Student: The target is phage tail assembly chaperone G from Macrococcus, possibly just one domain of it: MRKINLITDLEKGTKKEFTSSFTKGSLAMRALKIGKAFEDMPEGVTPDIELIDELADVVAESYNGQFTKEEMLDGIDAPELFEILMEQLQSIFAKKEVSDTTKDFLDKKNK

The starting nanobody is: QVQLVESGGGLVQPGRSLRLSCAASGYSLILQRLAWYRQAPGKQRELVASIRSSGSTNYADSVKGRFTISRDNGKNTVYLQMNSLKPEDTAVYYCNVHLMDYWGQGTQVTVSS

Folding the sequences together gives this model.
Amino acid sequence: MRKINLITDLEKGTKKEFTSSFTKGSLAMRALKIGKAFEDMPEGVTPDIELIDELADVVAESYNGQFTKEEMLDGIDAPELFEILMEQLQSIFAKKEVSDTTKDFLDKKNK
Amino acid sequence: QVQLVESGGGLVQPGRSLRLSCAASGYSLILQRLAWYRQAPGKQRELVASIRSSGSTNYADSVKGRFTISRDNGKNTVYLQMNSLKPEDTAVYYCNVHLMDYWGQGTQVTVSS
């Protein structure tokens, strides 16, 4: 389950956690193209603002309308923005783990 | 919190092999270009090898043919197999995630007779 914490009231410092349990395959394909574009960037080059903007679109869409792109961008402190967006991109493809119980069971049967 | 932990360094004789590992926690490596760098005493940090999410690799000329970078996304880990080690390979080796300020603490490799 993917999650993001956004500031929803700056004066009060209120944060809210949003979760996403489903990402459309078409959105995942867009995420892959964005990831490749970042991989192709030379070391030490500042990321293209248009590419970061596309990344923000994908991340916001992956939460299925729980907030707008603008609400997401306004809910993240500026120095953390790129790191959080990249973390969110990677999380779309995070491997779901086989349970430790299932793995232990299989290991015991082979001994 | 993101952590990168390098391991597998040591003291070895010339011509021997070592395998370095870098395990990540708190961050998925699956879409990222990953790299190994090294820094010898009194020298600047230099790129040794990189690997893309596709598996495509790139190597510094000084290690080409001797070193192999690989990744296991299921273990969230990147590896560096170092064969035919030379004294010139003596350095602290670091893993890094491209465009991110994520660096491990490094692992020492010393090659001496």
């Amino acid at each position: 389950m993917r999650k993001i914490n956004l500031i929803t009231d700056l004066e009060k410092g209120t944060k809210k956690e949003f979760t996403s349990s489903f990402t459309k395959g078409s959105l995942a394909m867009r995420a892959l193209k964005i990831g490749k574009a970042f991989e192709d960037m030379p070391e030490g080059v500042t990321p293209d603002i248009e590419l970061i903007d596309e990344l923000a679109d994908v991340v916001a869409e992956s939460y299925n309308g729980q907030f707008t792109k603008e609400e997401m961008l306004d809910g993240i402190d500026a120095p953390e923005l790129f790191e959080i967006l990249m973390e969110q991109l990677q999380s779309i493809f995070a491997k779901k783990e086989v349970s430790d119980t299932t793995k232990d069971f299989l290991d015991k049967k082979n001994k | 919190q993101v952590q990168l932990v390098e391991s597998g360094g040591g003291l070895v004789q010339p011509g021997r092999s070592l395998r370095l590992s870098c395990a990540a926690s708190g961050y998925s490596l699956i879409l990222q270009r990953l790299a190994w760098y090294r820094q010898a005493p009194g020298k600047q940090r230099e790129l040794v090898a990189s690997i893309r999410s596709s598996g495509s690799t790139n190597y510094a000329d000084s290690v080409k043919g001797r070193f192999t970078i690989s990744r296991d996304n299921g273990k969230n880990t990147v590896y560096l197999q170092m064969n035919s080690l030379k004294p010139e390979d003596t350095a602290v080796y670091y893993c890094n995630v491209h465009l991110m300020d994520y660096w491990g603490q490094g692992t020492q490799v010393t090659v001496s007779s």

How does it sit?

Tutor: The structures and binding effects here are all computed, and would need experiments to confirm them. Numbering runs sequentially along each chain, and every edit is in the binder.

In CDR1, Y27, I30, L31 and Q32 lie along a helix bearing target E87, Q90 and F93. R33, with CDR2's R52 and S53, meets an acidic stretch around target E39 and D40, while framework Y37 hydrogen-bonds to target E43. In CDR3, H98 bonds to the backbone of target M41, L99 rests against target F38, M41 and F82, and M100 and Y102 gather around target E83.

Student: Does N58D, in CDR2, compromise recognition of the target?

Tutor: No, predicted recognition is about the same. Neither asparagine nor aspartate makes lasting contact here, so the added charge probably goes unfelt. The starting sequence remains the working design, the one each mutant is built from and compared with.

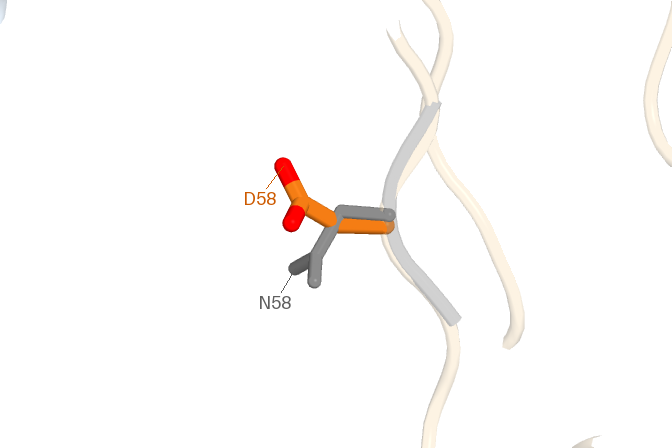
N58D, with no target residue near enough to draw; close-ups show old side chains in gray, new ones in orange and target residues in blue. In every panel, a dashed line is a polar contact in that particular model; the description keeps to bonds found in a majority of the models.

Student: Do L31Y, Q32Y and H98L compromise binding relative to the working design?

Tutor: Yes, predicted binding falls sharply, and no reliable pose emerges. Two tyrosines may crowd the helix around target Q90, where L31 and Q32 lie, and leucine cannot make H98's side-chain hydrogen bond. Their separate costs are unknown.

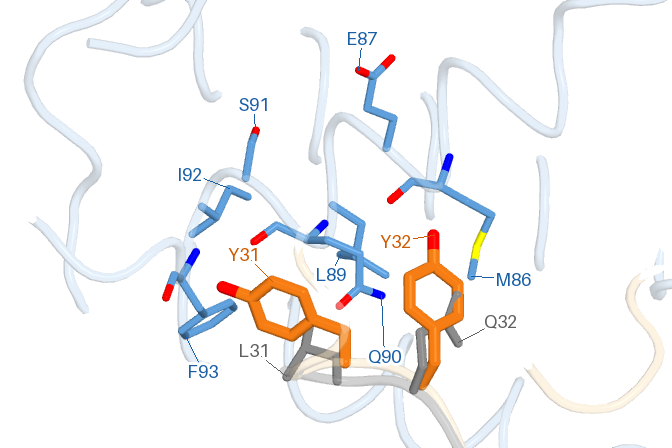
L31Y and Q32Y laid onto the earlier design's pose, near target M86, Q90 and F93.

Student: Does S28T, in CDR1, make this a weaker binder?

Tutor: No, modelled binding is essentially unchanged. Serine only grazes target Q90, whereas threonine's extra methyl may help it reach target A94. Binder I30 gains a backbone hydrogen bond to target Q90, but binder R52 loses its bond to target E39. The edit is not kept.

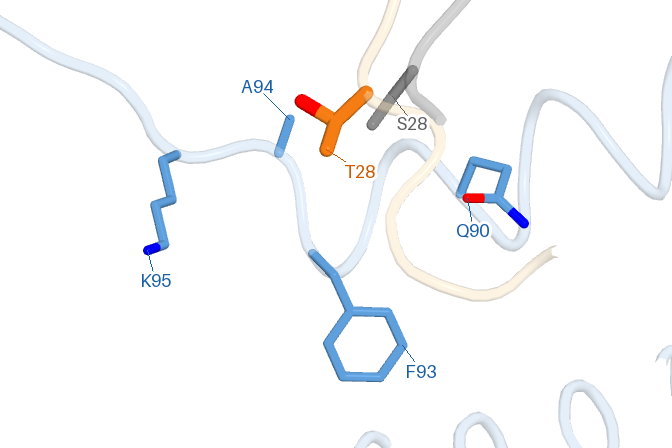
S28T beside target Q90, F93, A94 and K95.

Student: Do Q32L, R52P and Y102L improve binding?

Tutor: No, they make predicted binding much worse, leaving the placement uncertain. Proline cannot replace R52's salt bridge to target D40, and leucine lacks the hydroxyl Y102 offers target E83. Q32L also removes a polar group beside target Q90. Any of these could contribute.

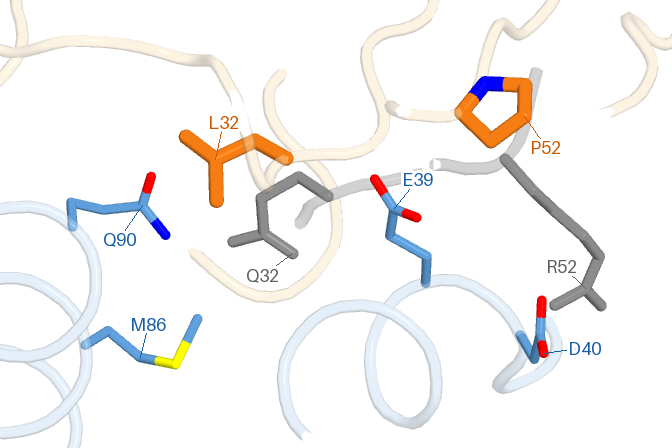
Q32L and R52P with target E39, D40, M86 and Q90.

Student: Do Q32F and R33N compromise recognition?

Tutor: Yes, severely in the prediction, with no dependable binding arrangement. Asparagine may be too short to reach the backbone of target M41 as R33 does, and phenylalanine may fit poorly against target Q90.

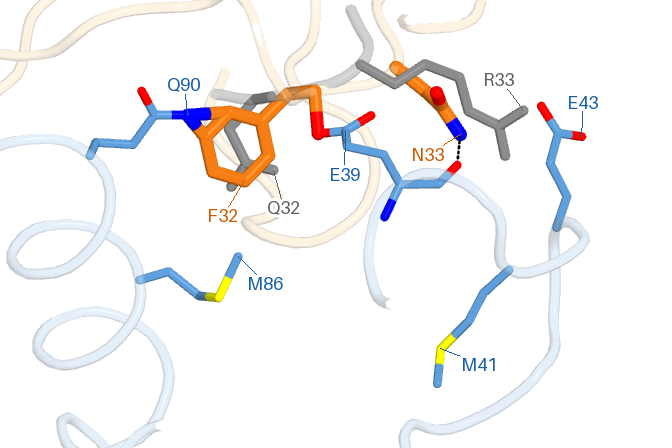
Q32F and R33N with target E39, M41, E43, M86 and Q90.

Student: Does Q32S compromise binding relative to the working design?

Tutor: No, it is a predicted improvement. Glutamine simply leans on target Q90, whereas serine hydrogen-bonds to it, and binder I30's backbone now does too. That polar pairing plausibly outweighs the lost bond between binder R33's backbone and target E39. Q32S joins the working design.

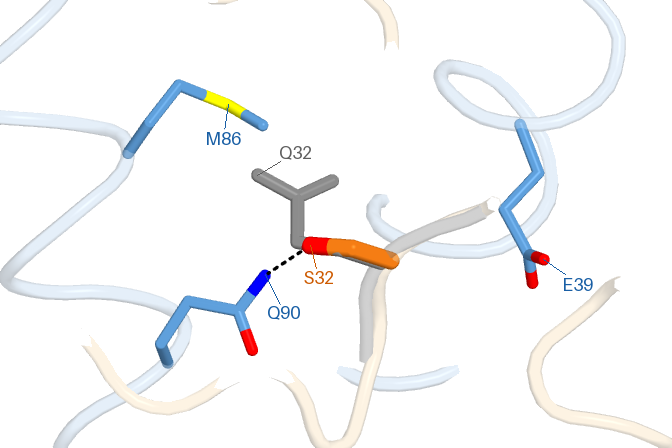
Q32S with target E39, M86 and Q90.

Student: Do R33T and S53D make this a weaker binder?

Tutor: Yes, it is expected to be far weaker, and its pose is unresolved. Threonine lacks R33's reach toward target M41, while aspartate puts a negative charge where S53 bonds to target E39. Repulsion is plausible, though neither edit is isolated.

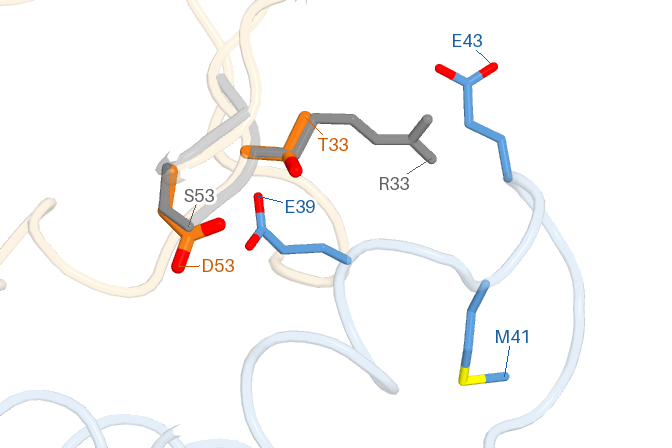
R33T and S53D laid onto the earlier design's pose, near target E39, M41 and E43.

Student: Do S28L and L31I improve binding?

Tutor: Yes, computed binding improves. Binder L28 keeps serine's contact with target Q90 and adds target A94. Isoleucine, branching nearer the backbone, trades packing against target L89 and Q90 for target L32 and G35, keeping target F93 and the backbone bond to Q90. Binder R33 also gains bonds to target E39. Both edits are carried forward.

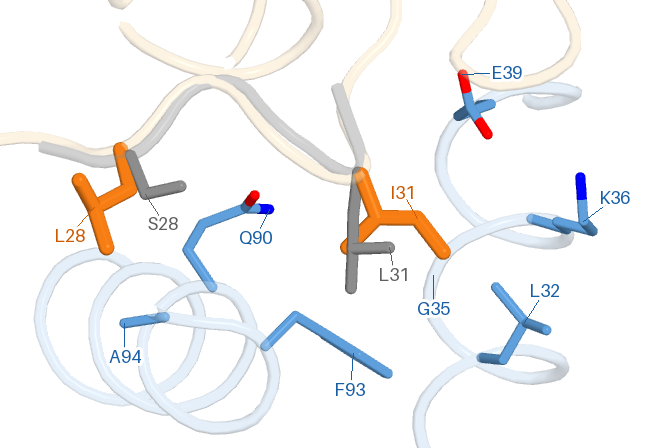
S28L and L31I among target L32, G35, Q90, F93 and A94.

Student: Do S32Q and L34V, both in CDR1, compromise recognition?

Tutor: No, predicted recognition barely changes. In this setting glutamine hydrogen-bonds to target Q90 just as serine does, which may explain the tie. Binder position 34 has no sustained contact either way. Neither edit is kept.

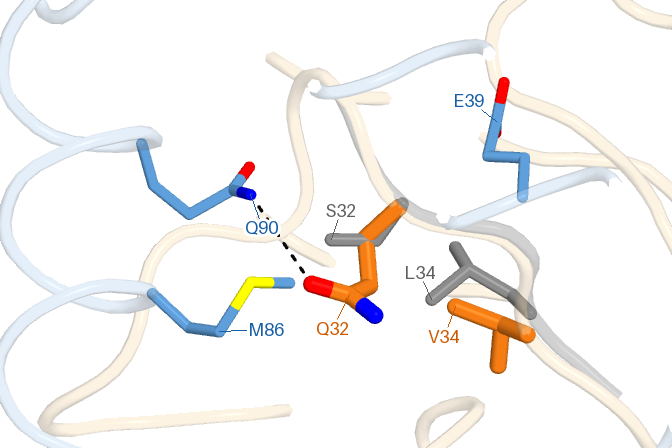
S32Q and L34V with target E39, M86 and Q90.

Student: Do H98I and L99R compromise binding relative to the working design?

Tutor: Yes, the predicted loss is large, with no trustworthy pose. Isoleucine cannot supply H98's hydrogen bond to target M41, and arginine brings charge to L99's greasy site by target F38 and F82. Either could be costly.

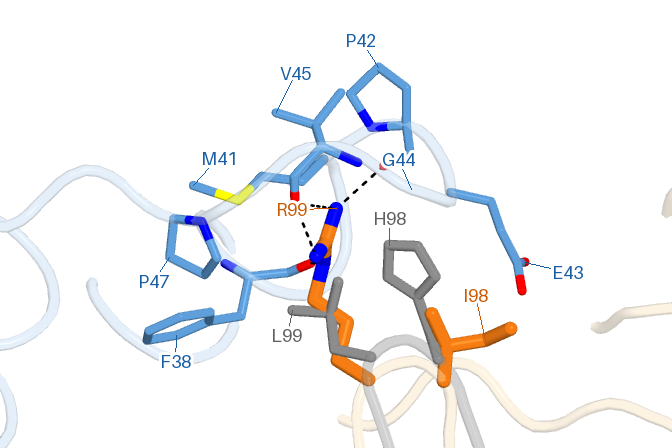
H98I and L99R near target F38, M41, E43 and P47.

Student: Do S32Q, N58D and D101G make this a weaker binder?

Tutor: No, a stronger one by prediction, though the contacts do not explain why. Glutamine keeps the hydrogen bond to target Q90, binder L28 loses touch with that residue, and binder positions 58 and 101 make no lasting contact before or after. Glycine might alter CDR3's shape, but that is conjecture. All three enter the working design.

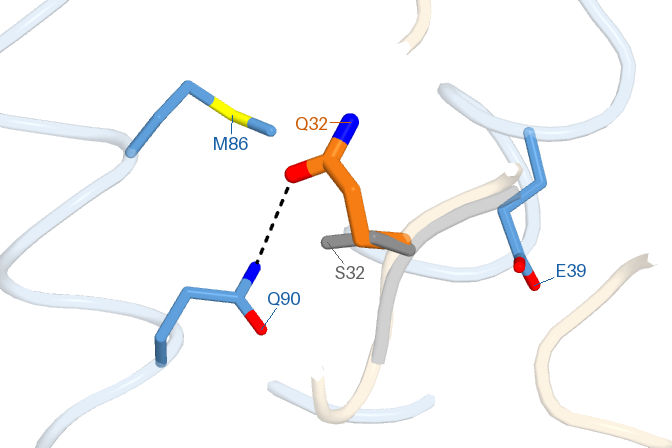
S32Q beside target E39, M86 and Q90.

Student: Do L29F, I31F and L99M improve binding?

Tutor: No, modelled binding is far worse. Binder position 29 loses its faint touch on target Q90. F31 packs broadly, but binder positions 30, 31 and 32 all lose their hydrogen bonds to target Q90, suggesting a displaced CDR1. M99 keeps target M41 but trades target F38 and F82 for P47.

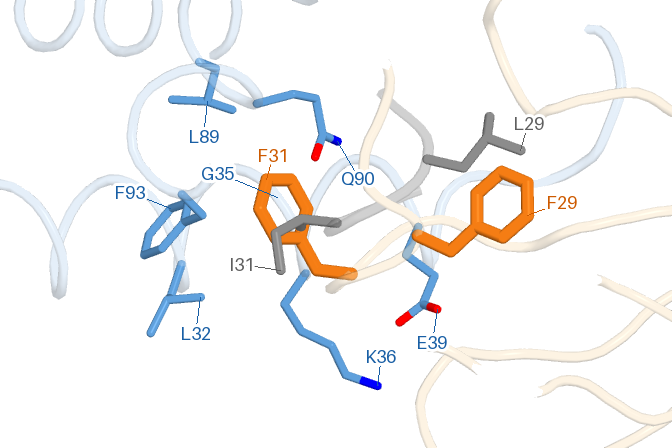
L29F and I31F with target L32, G35, L89, Q90 and F93.

Student: Do Y27W, I31F and R52D compromise recognition?

Tutor: Yes, predicted recognition suffers badly, and the binder cannot be placed with confidence. Aspartate would face target D40 with a like charge where R52 forms a salt bridge. The larger CDR1 side chains may also crowd target Q90 and F93.

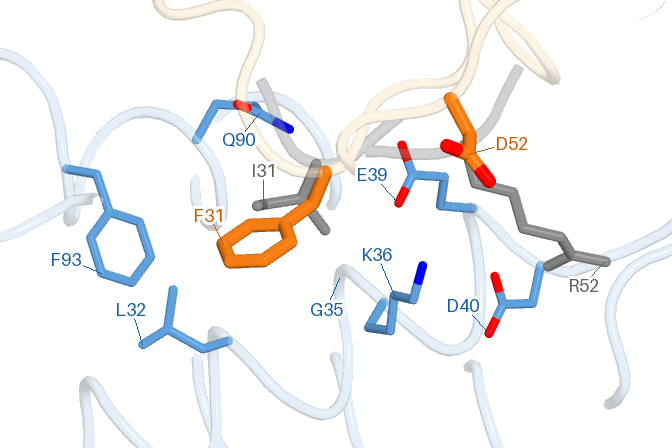
I31F and R52D near target L32, G35, E39, D40 and F93.

Student: Does I31L compromise binding relative to the working design?

Tutor: Yes, computed binding drops steeply. Leucine returns to target L89 and Q90, abandoning target L32 and G35. Binder Q32 loses its hydrogen bond, and binder L99 loses target F82. Since these side chains are isomers, this lone edit suggests that shape matters beyond greasiness.

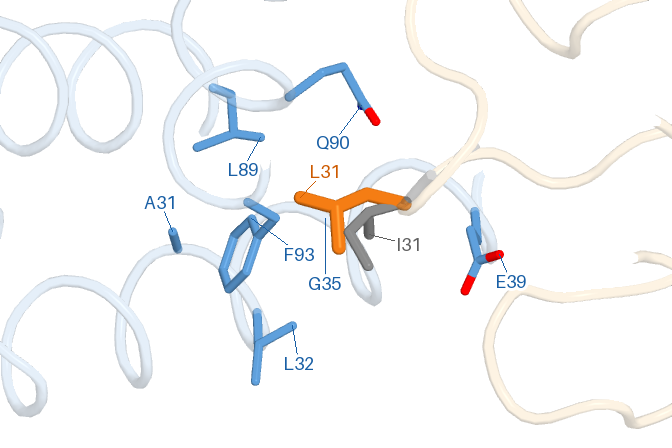
I31L among target L32, G35, L89, Q90 and F93.

Student: Does R33K make this a weaker binder?

Tutor: No, expected binding is about level. Lysine keeps the positive charge and the contacts with target E39, which may suffice without the bond to target M41. Binder L99 gains a backbone bond to target E43, while binder Q32 and Y37 lose their hydrogen bonds. The working design retains arginine.

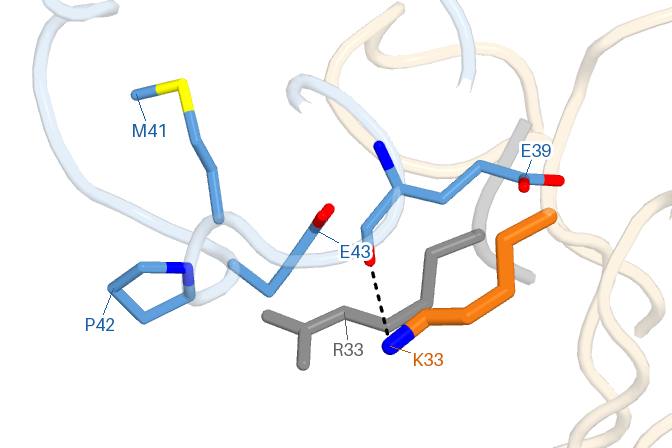
R33K beside target E39, M41, P42 and E43.

Student: Do Y27H and I31S improve binding?

Tutor: No, predicted binding is much poorer. Serine hydrogen-bonds to target Q90 but gives up isoleucine's packing against target L32, G35 and F93, probably leaving that patch unfilled. Histidine shifts from target E87 toward S91 and A94, and binder L28 loses target A94, so blame may be shared.

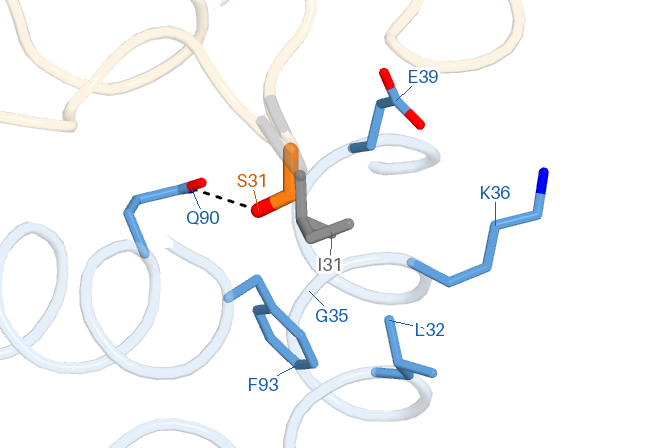
I31S with target L32, G35, Q90 and F93.

Student: Do R33W, S53F and L99Y compromise recognition?

Tutor: Yes, heavily in the model, which finds no convincing pose. Bulky rings replace R33 and S53, both hydrogen-bond partners of target E39, and tyrosine may overfill L99's place against target F38 and F82.

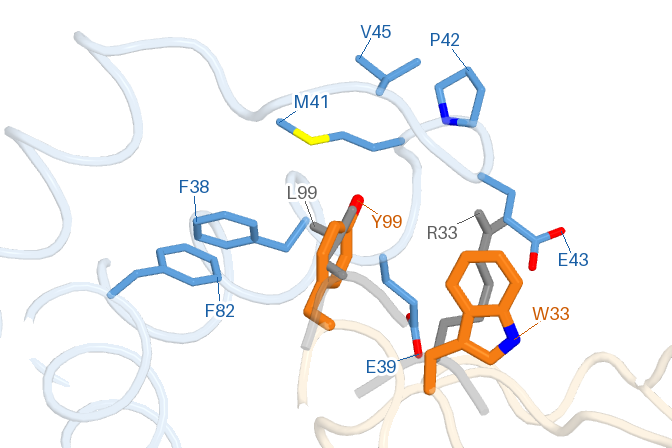
R33W and L99Y near target F38, E39, M41 and F82.

Student: Do I31F, R52N and H98Y compromise binding relative to the working design?

Tutor: Yes, predicted binding is far weaker, and the arrangement is uncertain. Neutral asparagine cannot form R52's salt bridge with target D40. The larger rings may not fit where I31 meets target G35 and H98 meets target M41.

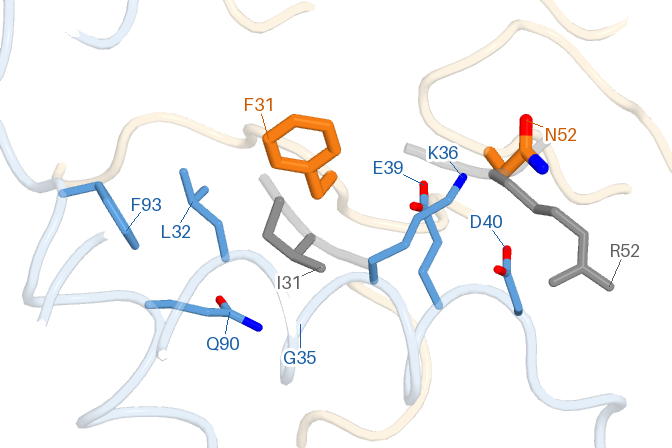
I31F and R52N with target L32, G35, E39, D40 and F93.

Student: Do I31Q and S53Q make this a weaker binder?

Tutor: Yes, a much weaker one by prediction. Q31 keeps target F93 but loses target L32 and G35. Q53 keeps the backbone bond to target E39 without serine's side-chain bond, and binder Y37 lets go of target E43. Lost packing and lost polar contacts probably both contribute.

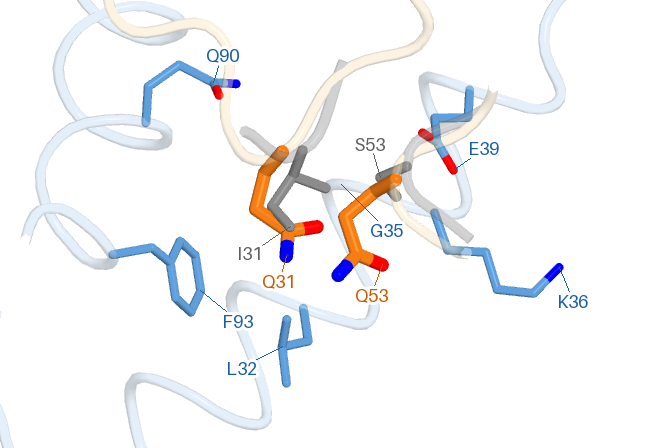
I31Q and S53Q near target L32, G35, E39, Q90 and F93.

Student: Which design comes out best overall?

Tutor: The one carrying S28L, L31I, N58D and D101G, with position 32 back to glutamine. Its predicted binding is far better than the start's, and its interface is confidently modelled: QVQLVESGGGLVQPGRSLRLSCAASGYLLIIQRLAWYRQAPGKQRELVASIRSSGSTDYADSVKGRFTISRDNGKNTVYLQMNSLKPEDTAVYYCNVHLMGYWGQGTQVTVSS

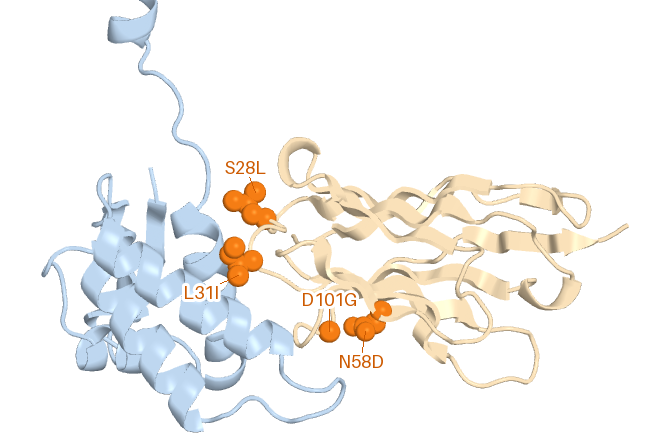
The final complex, with the target pale blue, the binder pale orange and side chains that differ from the start as orange spheres.

Student: What does this target want from a binder?

Tutor: The predictions favor isoleucine at binder position 31, spanning target L32, G35 and F93, with CDR1's backbone hydrogen-bonded to target Q90. Serine or glutamine at 32 can add another bond there. Y27 and L28 lie along the same helix, though their individual contributions are not isolated.

Around target E39 and D40, they favor positive charges and hydrogen-bond donors on the binder: arginine or lysine at 33, arginine at 52, serine at 53 and histidine at 98. Binder L99 and M100 cover the hydrophobic surface around target F82, while binder Y37 and Y102 offer hydroxyls to target E43 and E83.

They disfavor leucine at 31, the clearest single-edit warning. Aromatic or polar residues there, acids facing the acidic stretch, loss of the positive charges and replacement of H98 or L99 also look best avoided, although that evidence comes only from combined edits.